Substitutions in a helical minibinder against DNA protection during starvation protein

The starting design was a 74-residue minibinder that laid two helices against a largely helical face of its target, DNA protection during starvation protein.

Starting design: SKEEIRRLEAKLARLFAQAEQAIKNYKKALKAIINGDGGDKEEQMRQLADAFLAEADSLFFQQIETMFELLRAR

Target: MGTKGVEILGLDVDELIELLNKALADEWFAYYQYWIGAKVIKGPMREAAVAELIQHATDELRHADMVSNRIIQLGGTPVLSPKDWEKLSNCGYESPEDPFVKKILEQNIKGEQCAIQVYNSILGKVKDKDPVTYEIVLQILTDEIEHEDDLQAIMEDIELMQRRD

A model of the two together, with the target as the first chain:
Amino acid sequence: MGTKGVEILGLDVDELIELLNKALADEWFAYYQYWIGAKVIKGPMREAAVAELIQHATDELRHADMVSNRIIQLGGTPVLSPKDWEKLSNCGYESPEDPFVKKILEQNIKGEQCAIQVYNSILGKVKDKDPVTYEIVLQILTDEIEHEDDLQAIMEDIELMQRRD
Amino acid sequence: SKEEIRRLEAKLARLFAQAEQAIKNYKKALKAIINGDGGDKEEQMRQLADAFLAEADSLFFQQIETMFELLRAR
Repeated sequence: MGTKGVEILGLDVDELIELLNKALADEWFAYYQYWIGAKVIKGPMREAAVAELIQHATDELRHADMVSNRIIQLGGTPVLSPKDWEKLSNCGYESPEDPFVKKILEQNIKGEQCAIQVYNSILGKVKDKDPVTYEIVLQILTDEIEHEDDLQAIMEDIELMQRRD
Repeated sequence: SKEEIRRLEAKLARLFAQAEQAIKNYKKALKAIINGDGGDKEEQMRQLADAFLAEADSLFFQQIETMFELLRAR
């Protein structure tokens, strides 16, 4: 723990650690949902969808590292067990029971919209109080907005192809 | 130790960069297939795309392993 780095914060550090741990659980669920979705996905434009699902999976792992490292810097403990992910998670997990490409895209778009809302809320809470967390969260929020856009673009392309046919 | 942490952080950064490159190569191979570089080259491009996807998958497991090592060191 960086003692001076914690002292300069203008916020409740324990509350921030809790918010970041919930987001960390979200990141692990998002990674797995993307990764397993890429394994089972079926339907039109499957290969293009796989490319984005896998790209998003690696992004979520990088986010998990960024968030966990920040929790440690703040003197917290990152969530230690997958058993605790479900109760901590803001956004939850949706298994791809229906592997159809549009369904998997819908499930992951829903997850990204939740993640955008979560990180935007954290961004507001740390603004002008914790510039280190602000920068980290802003980078992640930027990625999540891009993720939603990427998935919606594929969904739109699939729908356009179906109308022409 | 701080030296071990720095080494693991550098390794993790390299693993993320390698995964980005593998995924980029996968997208490139897929684009070549879609753009009709067909015939003998289409099968070669599909085999290449499969290899890049497998490479990305292997890198994900190494990233996760390194992240857990780093968590224990931090």

All structures and outcomes were computed rather than measured, with changes in binding inferred from how each predicted interface scored.

The binder's first helix ran from Leu12, beside target Asp65, to Leu30, beside target Glu47. Its second helix set Phe60, Ile64 and Met67 against a largely hydrophobic surface that included target Trp28, Tyr31, Trp35, Ile54 and Leu61. Salt bridges flanked this surface, joining binder Asp57 to target Lys39 and binder Arg74 to target Asp65. Each substitution was made in the best binder so far, termed the reference, and compared with it.

1. Phe16→Met ranked far lower than the starting design. The phenylalanine ring, on the first helix, had rested against target Leu61 and Arg62. With methionine the binder could not be placed reliably, so no new contacts were available to explain the loss.

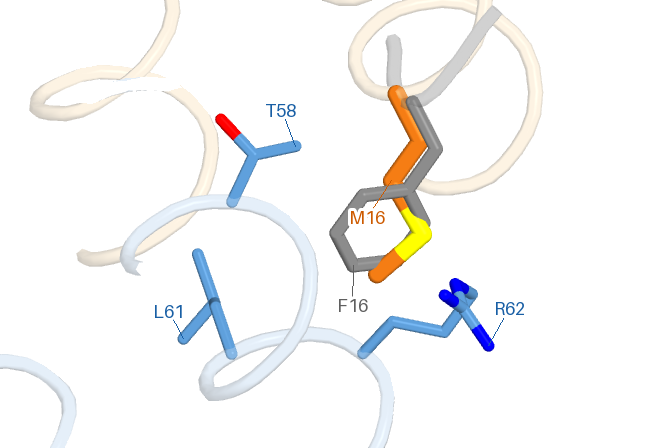
Binder Phe16→Met, with the old side chain in gray, the new one in orange, and target Thr58, Leu61 and Arg62 in blue. In every panel, a dashed line is a polar contact in that particular model; the discussion ignores those that don't recur across predictions.

2. Glu20→Gln left the modelled interaction about the same. This first-helix glutamate had formed a hydrogen bond to target Gln55 while lying near the negative charge of target Asp59. Glutamine made no persistent contact, so the loss of the bond and the relief of repulsion may have cancelled.

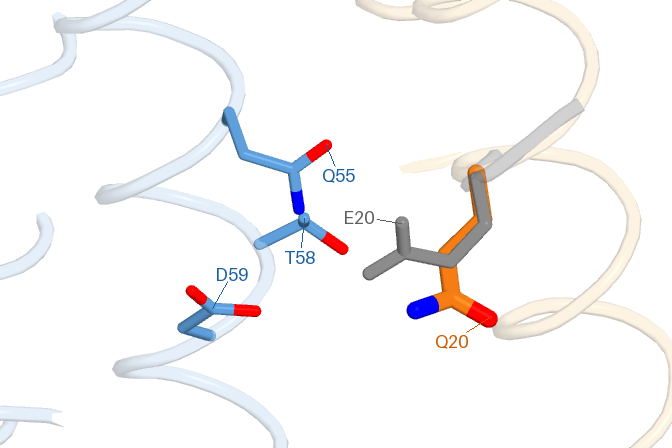
Binder Glu20→Gln beside target Gln55, Thr58 and Asp59.

3. Leu30→His was far inferior by the score. Leucine had leaned from the first helix onto target Glu47, and the histidine design had no dependable binding mode. Glutamate has a nonpolar stem beneath its charged tip, which may suit leucine better than a polar ring.

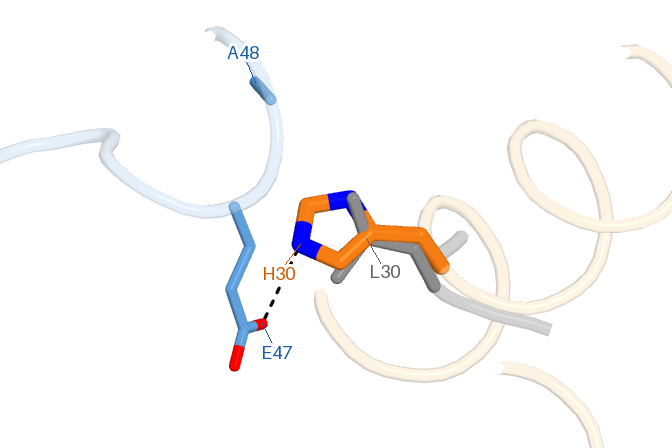
Binder Leu30→His with target Glu47 and Ala48.

4. Asp57→Leu made the modelled interaction much weaker. From the second helix, aspartate had formed a hydrogen bond to target Trp35 and a salt bridge to target Lys39. Leucine can provide neither, which plausibly explains why the arrangement of the complex became uncertain.

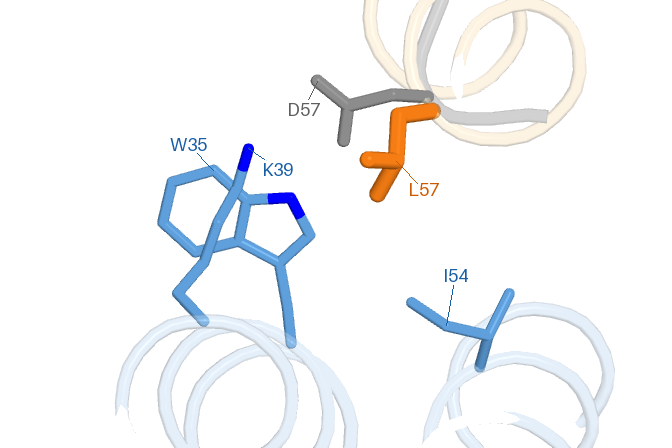
Binder Asp57→Leu near target Trp35, Lys39 and Ile54.

5. Arg74→Lys ranked lower. The binder's terminal arginine had paired with target Asp65, hydrogen-bonded to target Asn69 and lain against target Ile72. Lysine kept the charge but gave no reliable placement, suggesting that the reach and hydrogen-bonding geometry of arginine also mattered.

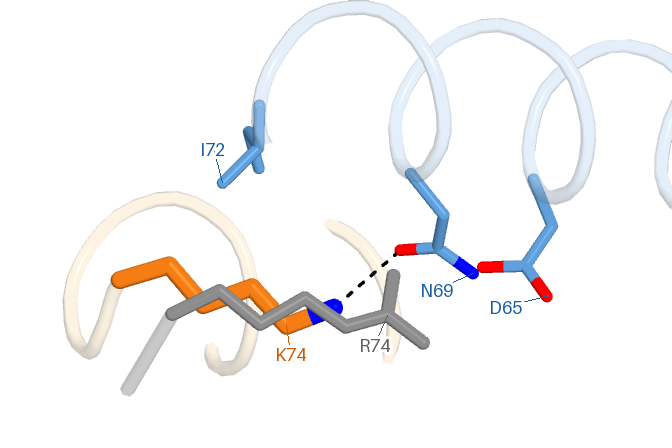
Binder Arg74→Lys with target Asp65, Asn69 and Ile72.

6. Leu71→His was expected to hurt binding severely. Leucine, late in the second helix, had touched Pro78 in a target loop, whereas histidine left the binder's position unresolved. The nonpolar proline ring probably favored a hydrocarbon neighbor.

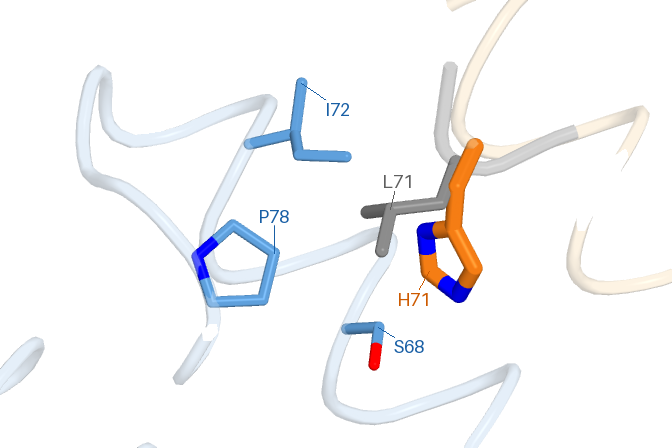
Binder Leu71→His near target Ser68, Ile72 and Pro78.

7. Phe60→Met was far superior by the score and became the reference. In the middle of the second helix, phenylalanine had contacted target Trp35, Ile54, Ala57 and Thr58. Methionine exchanged target Trp35 for Leu61 and kept the rest, its flexible chain perhaps fitting this surface better than a rigid ring. Elsewhere, binder Tyr26 gained a hydrogen bond to the backbone of target Glu47. Binder Glu20 lost both its bond to target Gln55 and its proximity to target Asp59, and binder Ile64 parted from target Trp28.

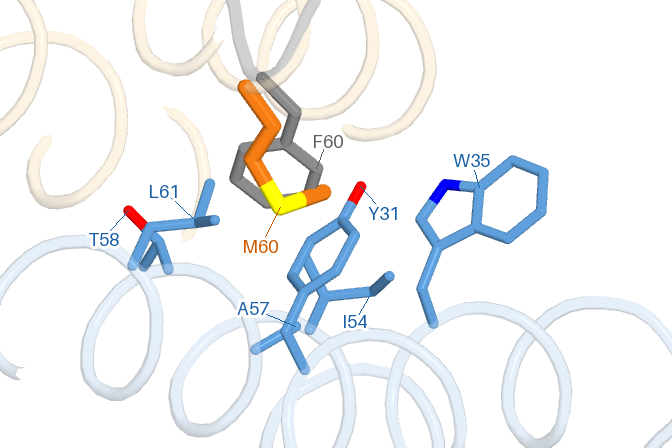
Binder Phe60→Met among target Tyr31, Trp35, Ile54, Ala57, Thr58 and Leu61.

8. Ile64→Tyr ranked far below the new reference. Isoleucine, on the second helix, had fitted against target Tyr31 and Leu61. Tyrosine met target Trp28 instead, and binder Met60 lost contact with target Leu61. The larger ring seemingly disturbed both its own site and its neighbor's.

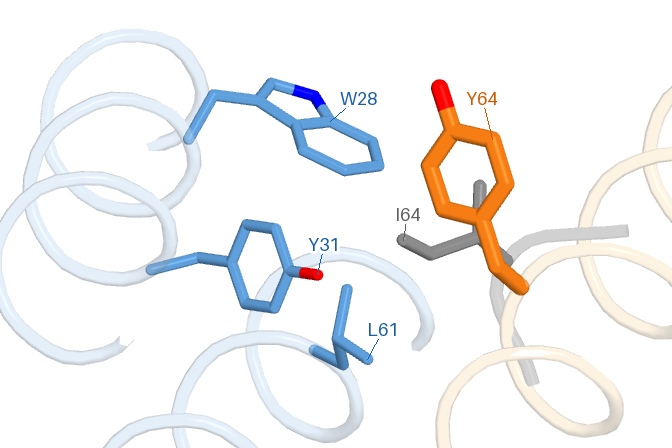
Binder Ile64→Tyr with target Trp28, Tyr31 and Leu61.

9. Gln63→Ile was about level by the score and was not retained. In the reference, this second-helix glutamine hydrogen-bonded to target Thr58, while isoleucine made a nonpolar contact with target Leu61. Binder Met60 lost target Ala57 and Thr58, binder Phe16 reached that threonine, and binder Glu20 formed a salt bridge to target Arg62 but approached target Asp59. These gains and losses may have balanced.

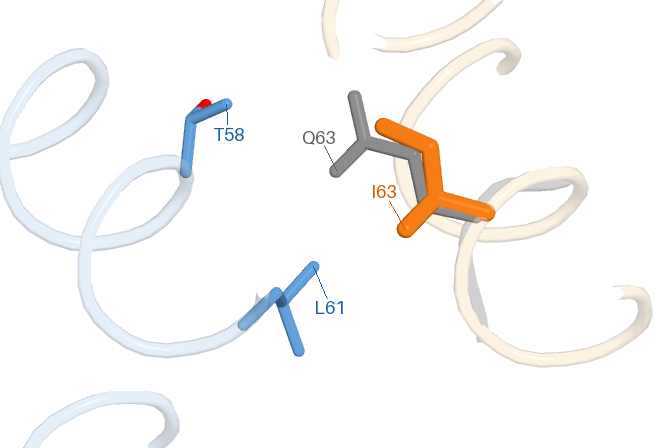
Binder Gln63→Ile beside target Thr58 and Leu61.

10. With Phe16→Trp, the modelled interaction got weaker. Tryptophan preserved phenylalanine's contact with target Arg62 but not that with target Leu61, possibly because the bulkier indole fitted the site poorly.

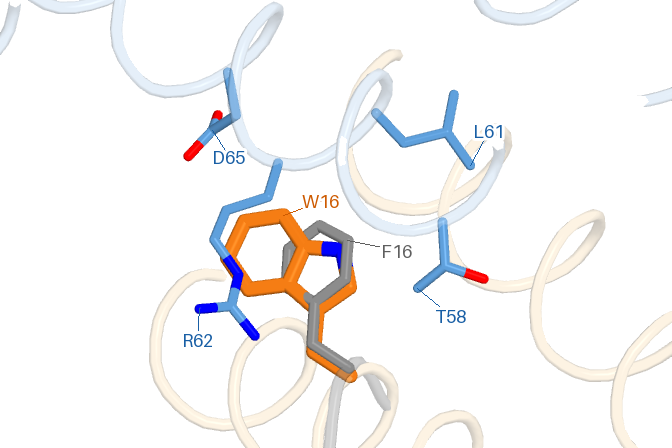
Binder Phe16→Trp near target Thr58, Leu61, Arg62 and Asp65.

11. Met60→His was inferior by the score. Histidine stayed against target Ala57, Thr58 and Leu61 and added hydrogen bonds to target Tyr31 and Thr58, but gave up target Ile54. Binder Gln63 lost its own bond to target Thr58, binder Glu20 neared target Asp59, and binder Ile64 regained target Trp28. The new bonds probably did not repay the cost of placing a polar ring on a mostly nonpolar surface.

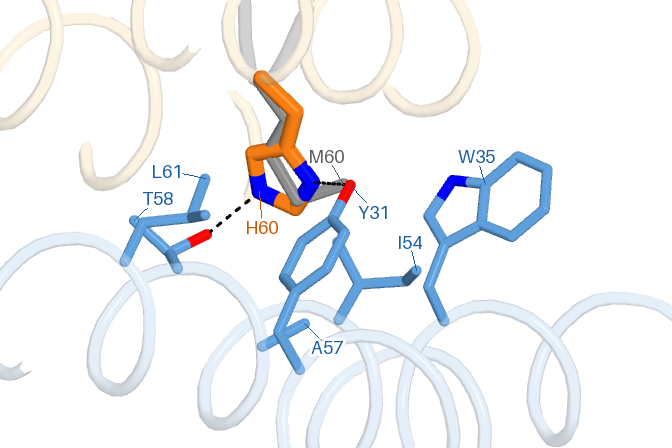
Binder Met60→His among target Tyr31, Trp35, Ile54, Ala57, Thr58 and Leu61.

12. Ile23→Ala ranked much lower. Isoleucine had extended from the first helix over target Ile54 and Gln55, and its truncation left no trustworthy model of the complex. A methyl group was presumably too small to cover that surface.

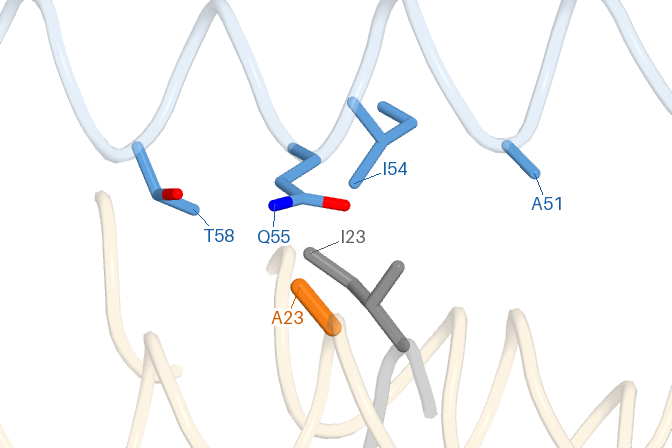
Binder Ile23→Ala with target Ala51, Ile54, Gln55 and Thr58.

13. Glu20→Asp was expected to help binding and joined Met60 in the reference. Glutamate had only grazed target Gln55, whereas aspartate hydrogen-bonded to it, despite lying near the like-charged target Asp59. The shorter chain may have formed the bond at less cost in flexibility. The bond alone was an incomplete explanation, since losing it in design 2 had made little difference.

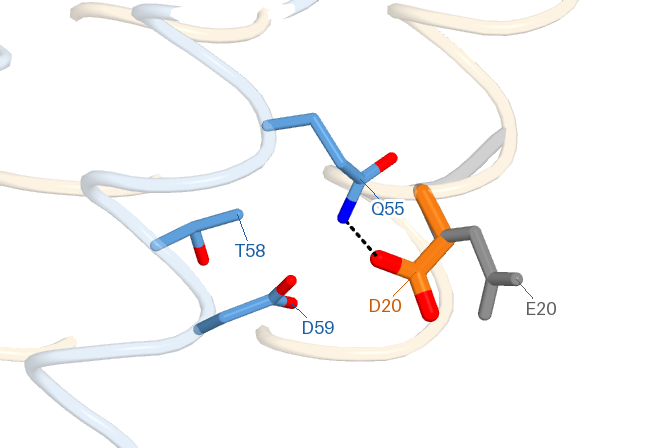
Binder Glu20→Asp beside target Gln55, Thr58 and Asp59.

14. Leu48→Asp left the ranking essentially unchanged and was not retained. Neither side chain at this second-helix position engaged the target consistently, which probably accounted for the tolerance of such different chemistry.

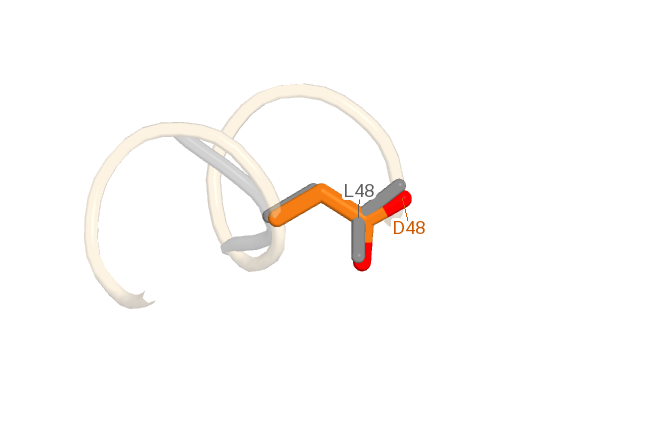
Binder Leu48→Asp, with no target residue near enough to be drawn.

15. After Tyr26→Arg, the modelled interaction was far weaker. Tyrosine, on the first helix, had bonded to the backbone of target Glu47 and rested on target Ala51. Arginine kept the bond and added a salt bridge to the same glutamate but lost the alanine contact, while binder Leu53 gained target Ile54. The ring's nonpolar fit appeared to be worth more than the added charge pair.

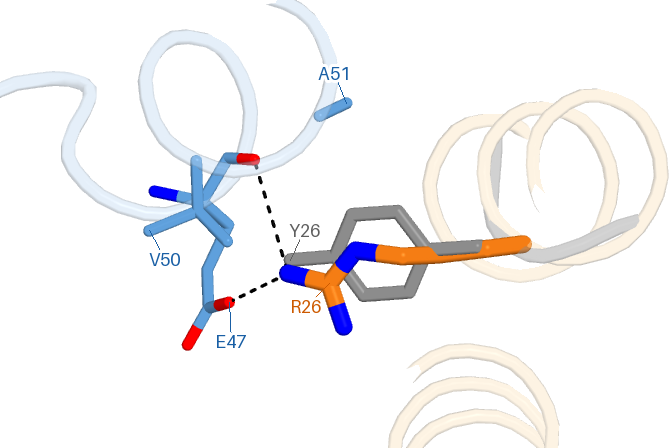
Binder Tyr26→Arg with target Glu47, Val50 and Ala51.

16. Ala49→Met ranked higher and was carried forward with Asp20 and Met60. Alanine had made no lasting contact from the second helix, but methionine reached target Arg46, Glu47 and Val50. Binder Met45, Phe52 and Phe16 also gained target Glu47, Val50 and Thr58, respectively. Binder Asp20 no longer lay close to target Asp59, although binder Gln63 lost target Thr58 and Leu61. The benefit likely came from widening the interface around target Val50.

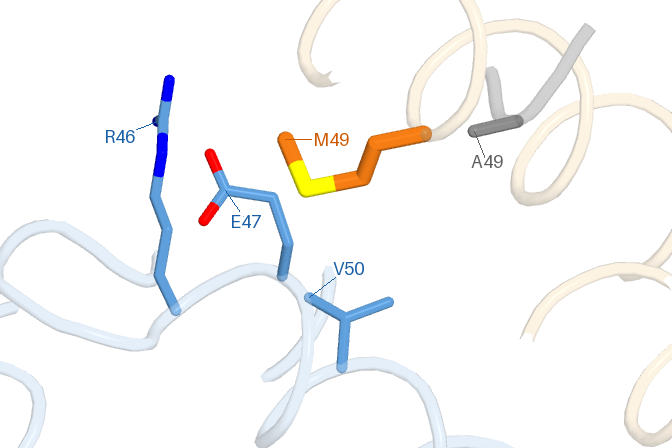
Binder Ala49→Met near target Arg46, Glu47 and Val50, with the old binder superimposed on the new pose.

17. Asp57→Pro was expected to hurt binding. Proline lost the hydrogen bond to target Trp35 and the salt bridge to target Lys39 without replacing them. Target Thr58 now met binder Ala19 and Gln63 instead of binder Phe16, and binder Asp20 again neared target Asp59. As with leucine in design 4, the missing carboxylate was a likely cause, and proline may also have strained the helix.

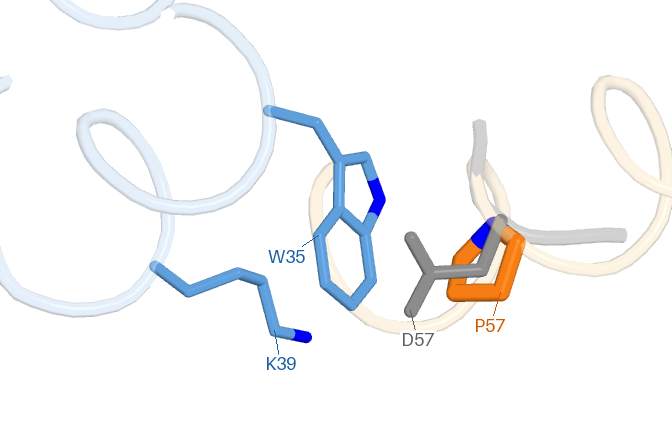
Binder Asp57→Pro beside target Trp35 and Lys39.

18. Phe16→Ala ranked about level with the reference, which was kept. The ring's contacts with target Thr58, Leu61 and Arg62 disappeared, and binder Met60 lost target Tyr31, Ile54 and Ala57, while binder Gln63 regained target Leu61. The contacts did not explain this tolerance, given the large loss with methionine in design 1. The intervening substitutions may have reduced the binder's dependence on this position.

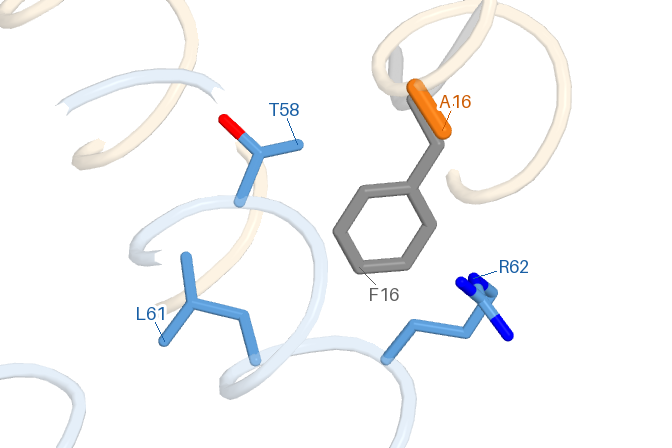
Binder Phe16→Ala with target Thr58, Leu61 and Arg62.

19. Phe16→Tyr made no clear difference by the score and was not retained. Tyrosine remained against target Thr58 and Arg62, trading the contact with target Leu61 for a hydrogen bond to target Asp59. Binder Ala19 and Gln63 picked up target Thr58 and Leu61, respectively, and binder Met60 lost target Tyr31. The result was consistent with a position that had become permissive.

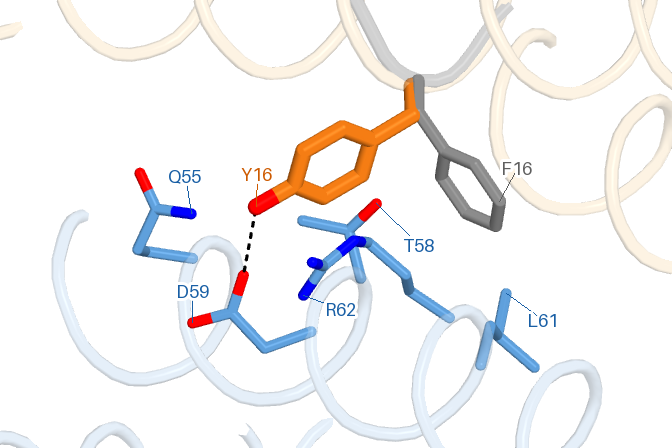
Binder Phe16→Tyr among target Gln55, Thr58, Asp59, Leu61 and Arg62.

The best overall was design 16, carrying Glu20→Asp + Ala49→Met + Phe60→Met. It ranked far higher than the starting design, and its interface was predicted with confidence.

Final design: SKEEIRRLEAKLARLFAQADQAIKNYKKALKAIINGDGGDKEEQMRQLMDAFLAEADSLMFQQIETMFELLRAR

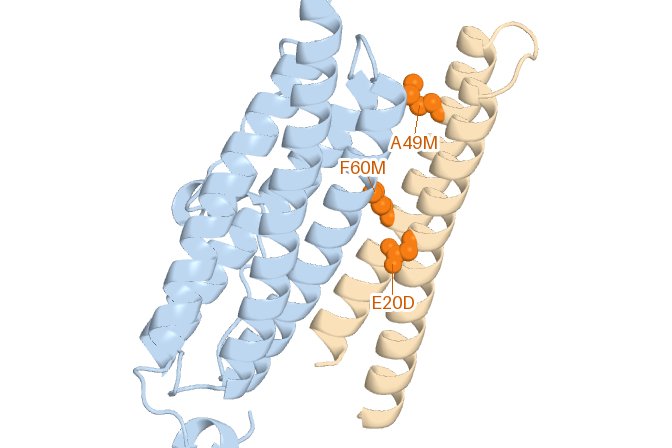
The whole final complex, with the target in pale blue, the binder in pale orange and the side chains that differ from the start as orange spheres.

Against this target, the predictions favored closely fitted nonpolar side chains over the surface around target Tyr31, Ile54 and Leu61. On the binder, that meant isoleucine at positions 23 and 64 and methionine, rather than a ring, at 60. Binder Met49 extended the contact toward target Val50, while binder Tyr26, Leu30 and Leu71 supported the ends of the interface. The preferred polar groups were binder Asp57 facing target Trp35 and Lys39, binder Arg74 facing target Asp65 and Asn69, and the short binder Asp20 facing target Gln55 and Arg62. Binder position 16 accepted phenylalanine, tyrosine or alanine in the final background, although methionine and tryptophan had ranked lower in earlier ones.

The predictions argued against histidine at binder positions 30, 60 and 71, truncation at 23, a bulky ring at 64, removal of the carboxylate at 57 and lysine at 74. They also disfavored giving up a nonpolar contact to gain a salt bridge at 26 or hydrogen bonds at 60.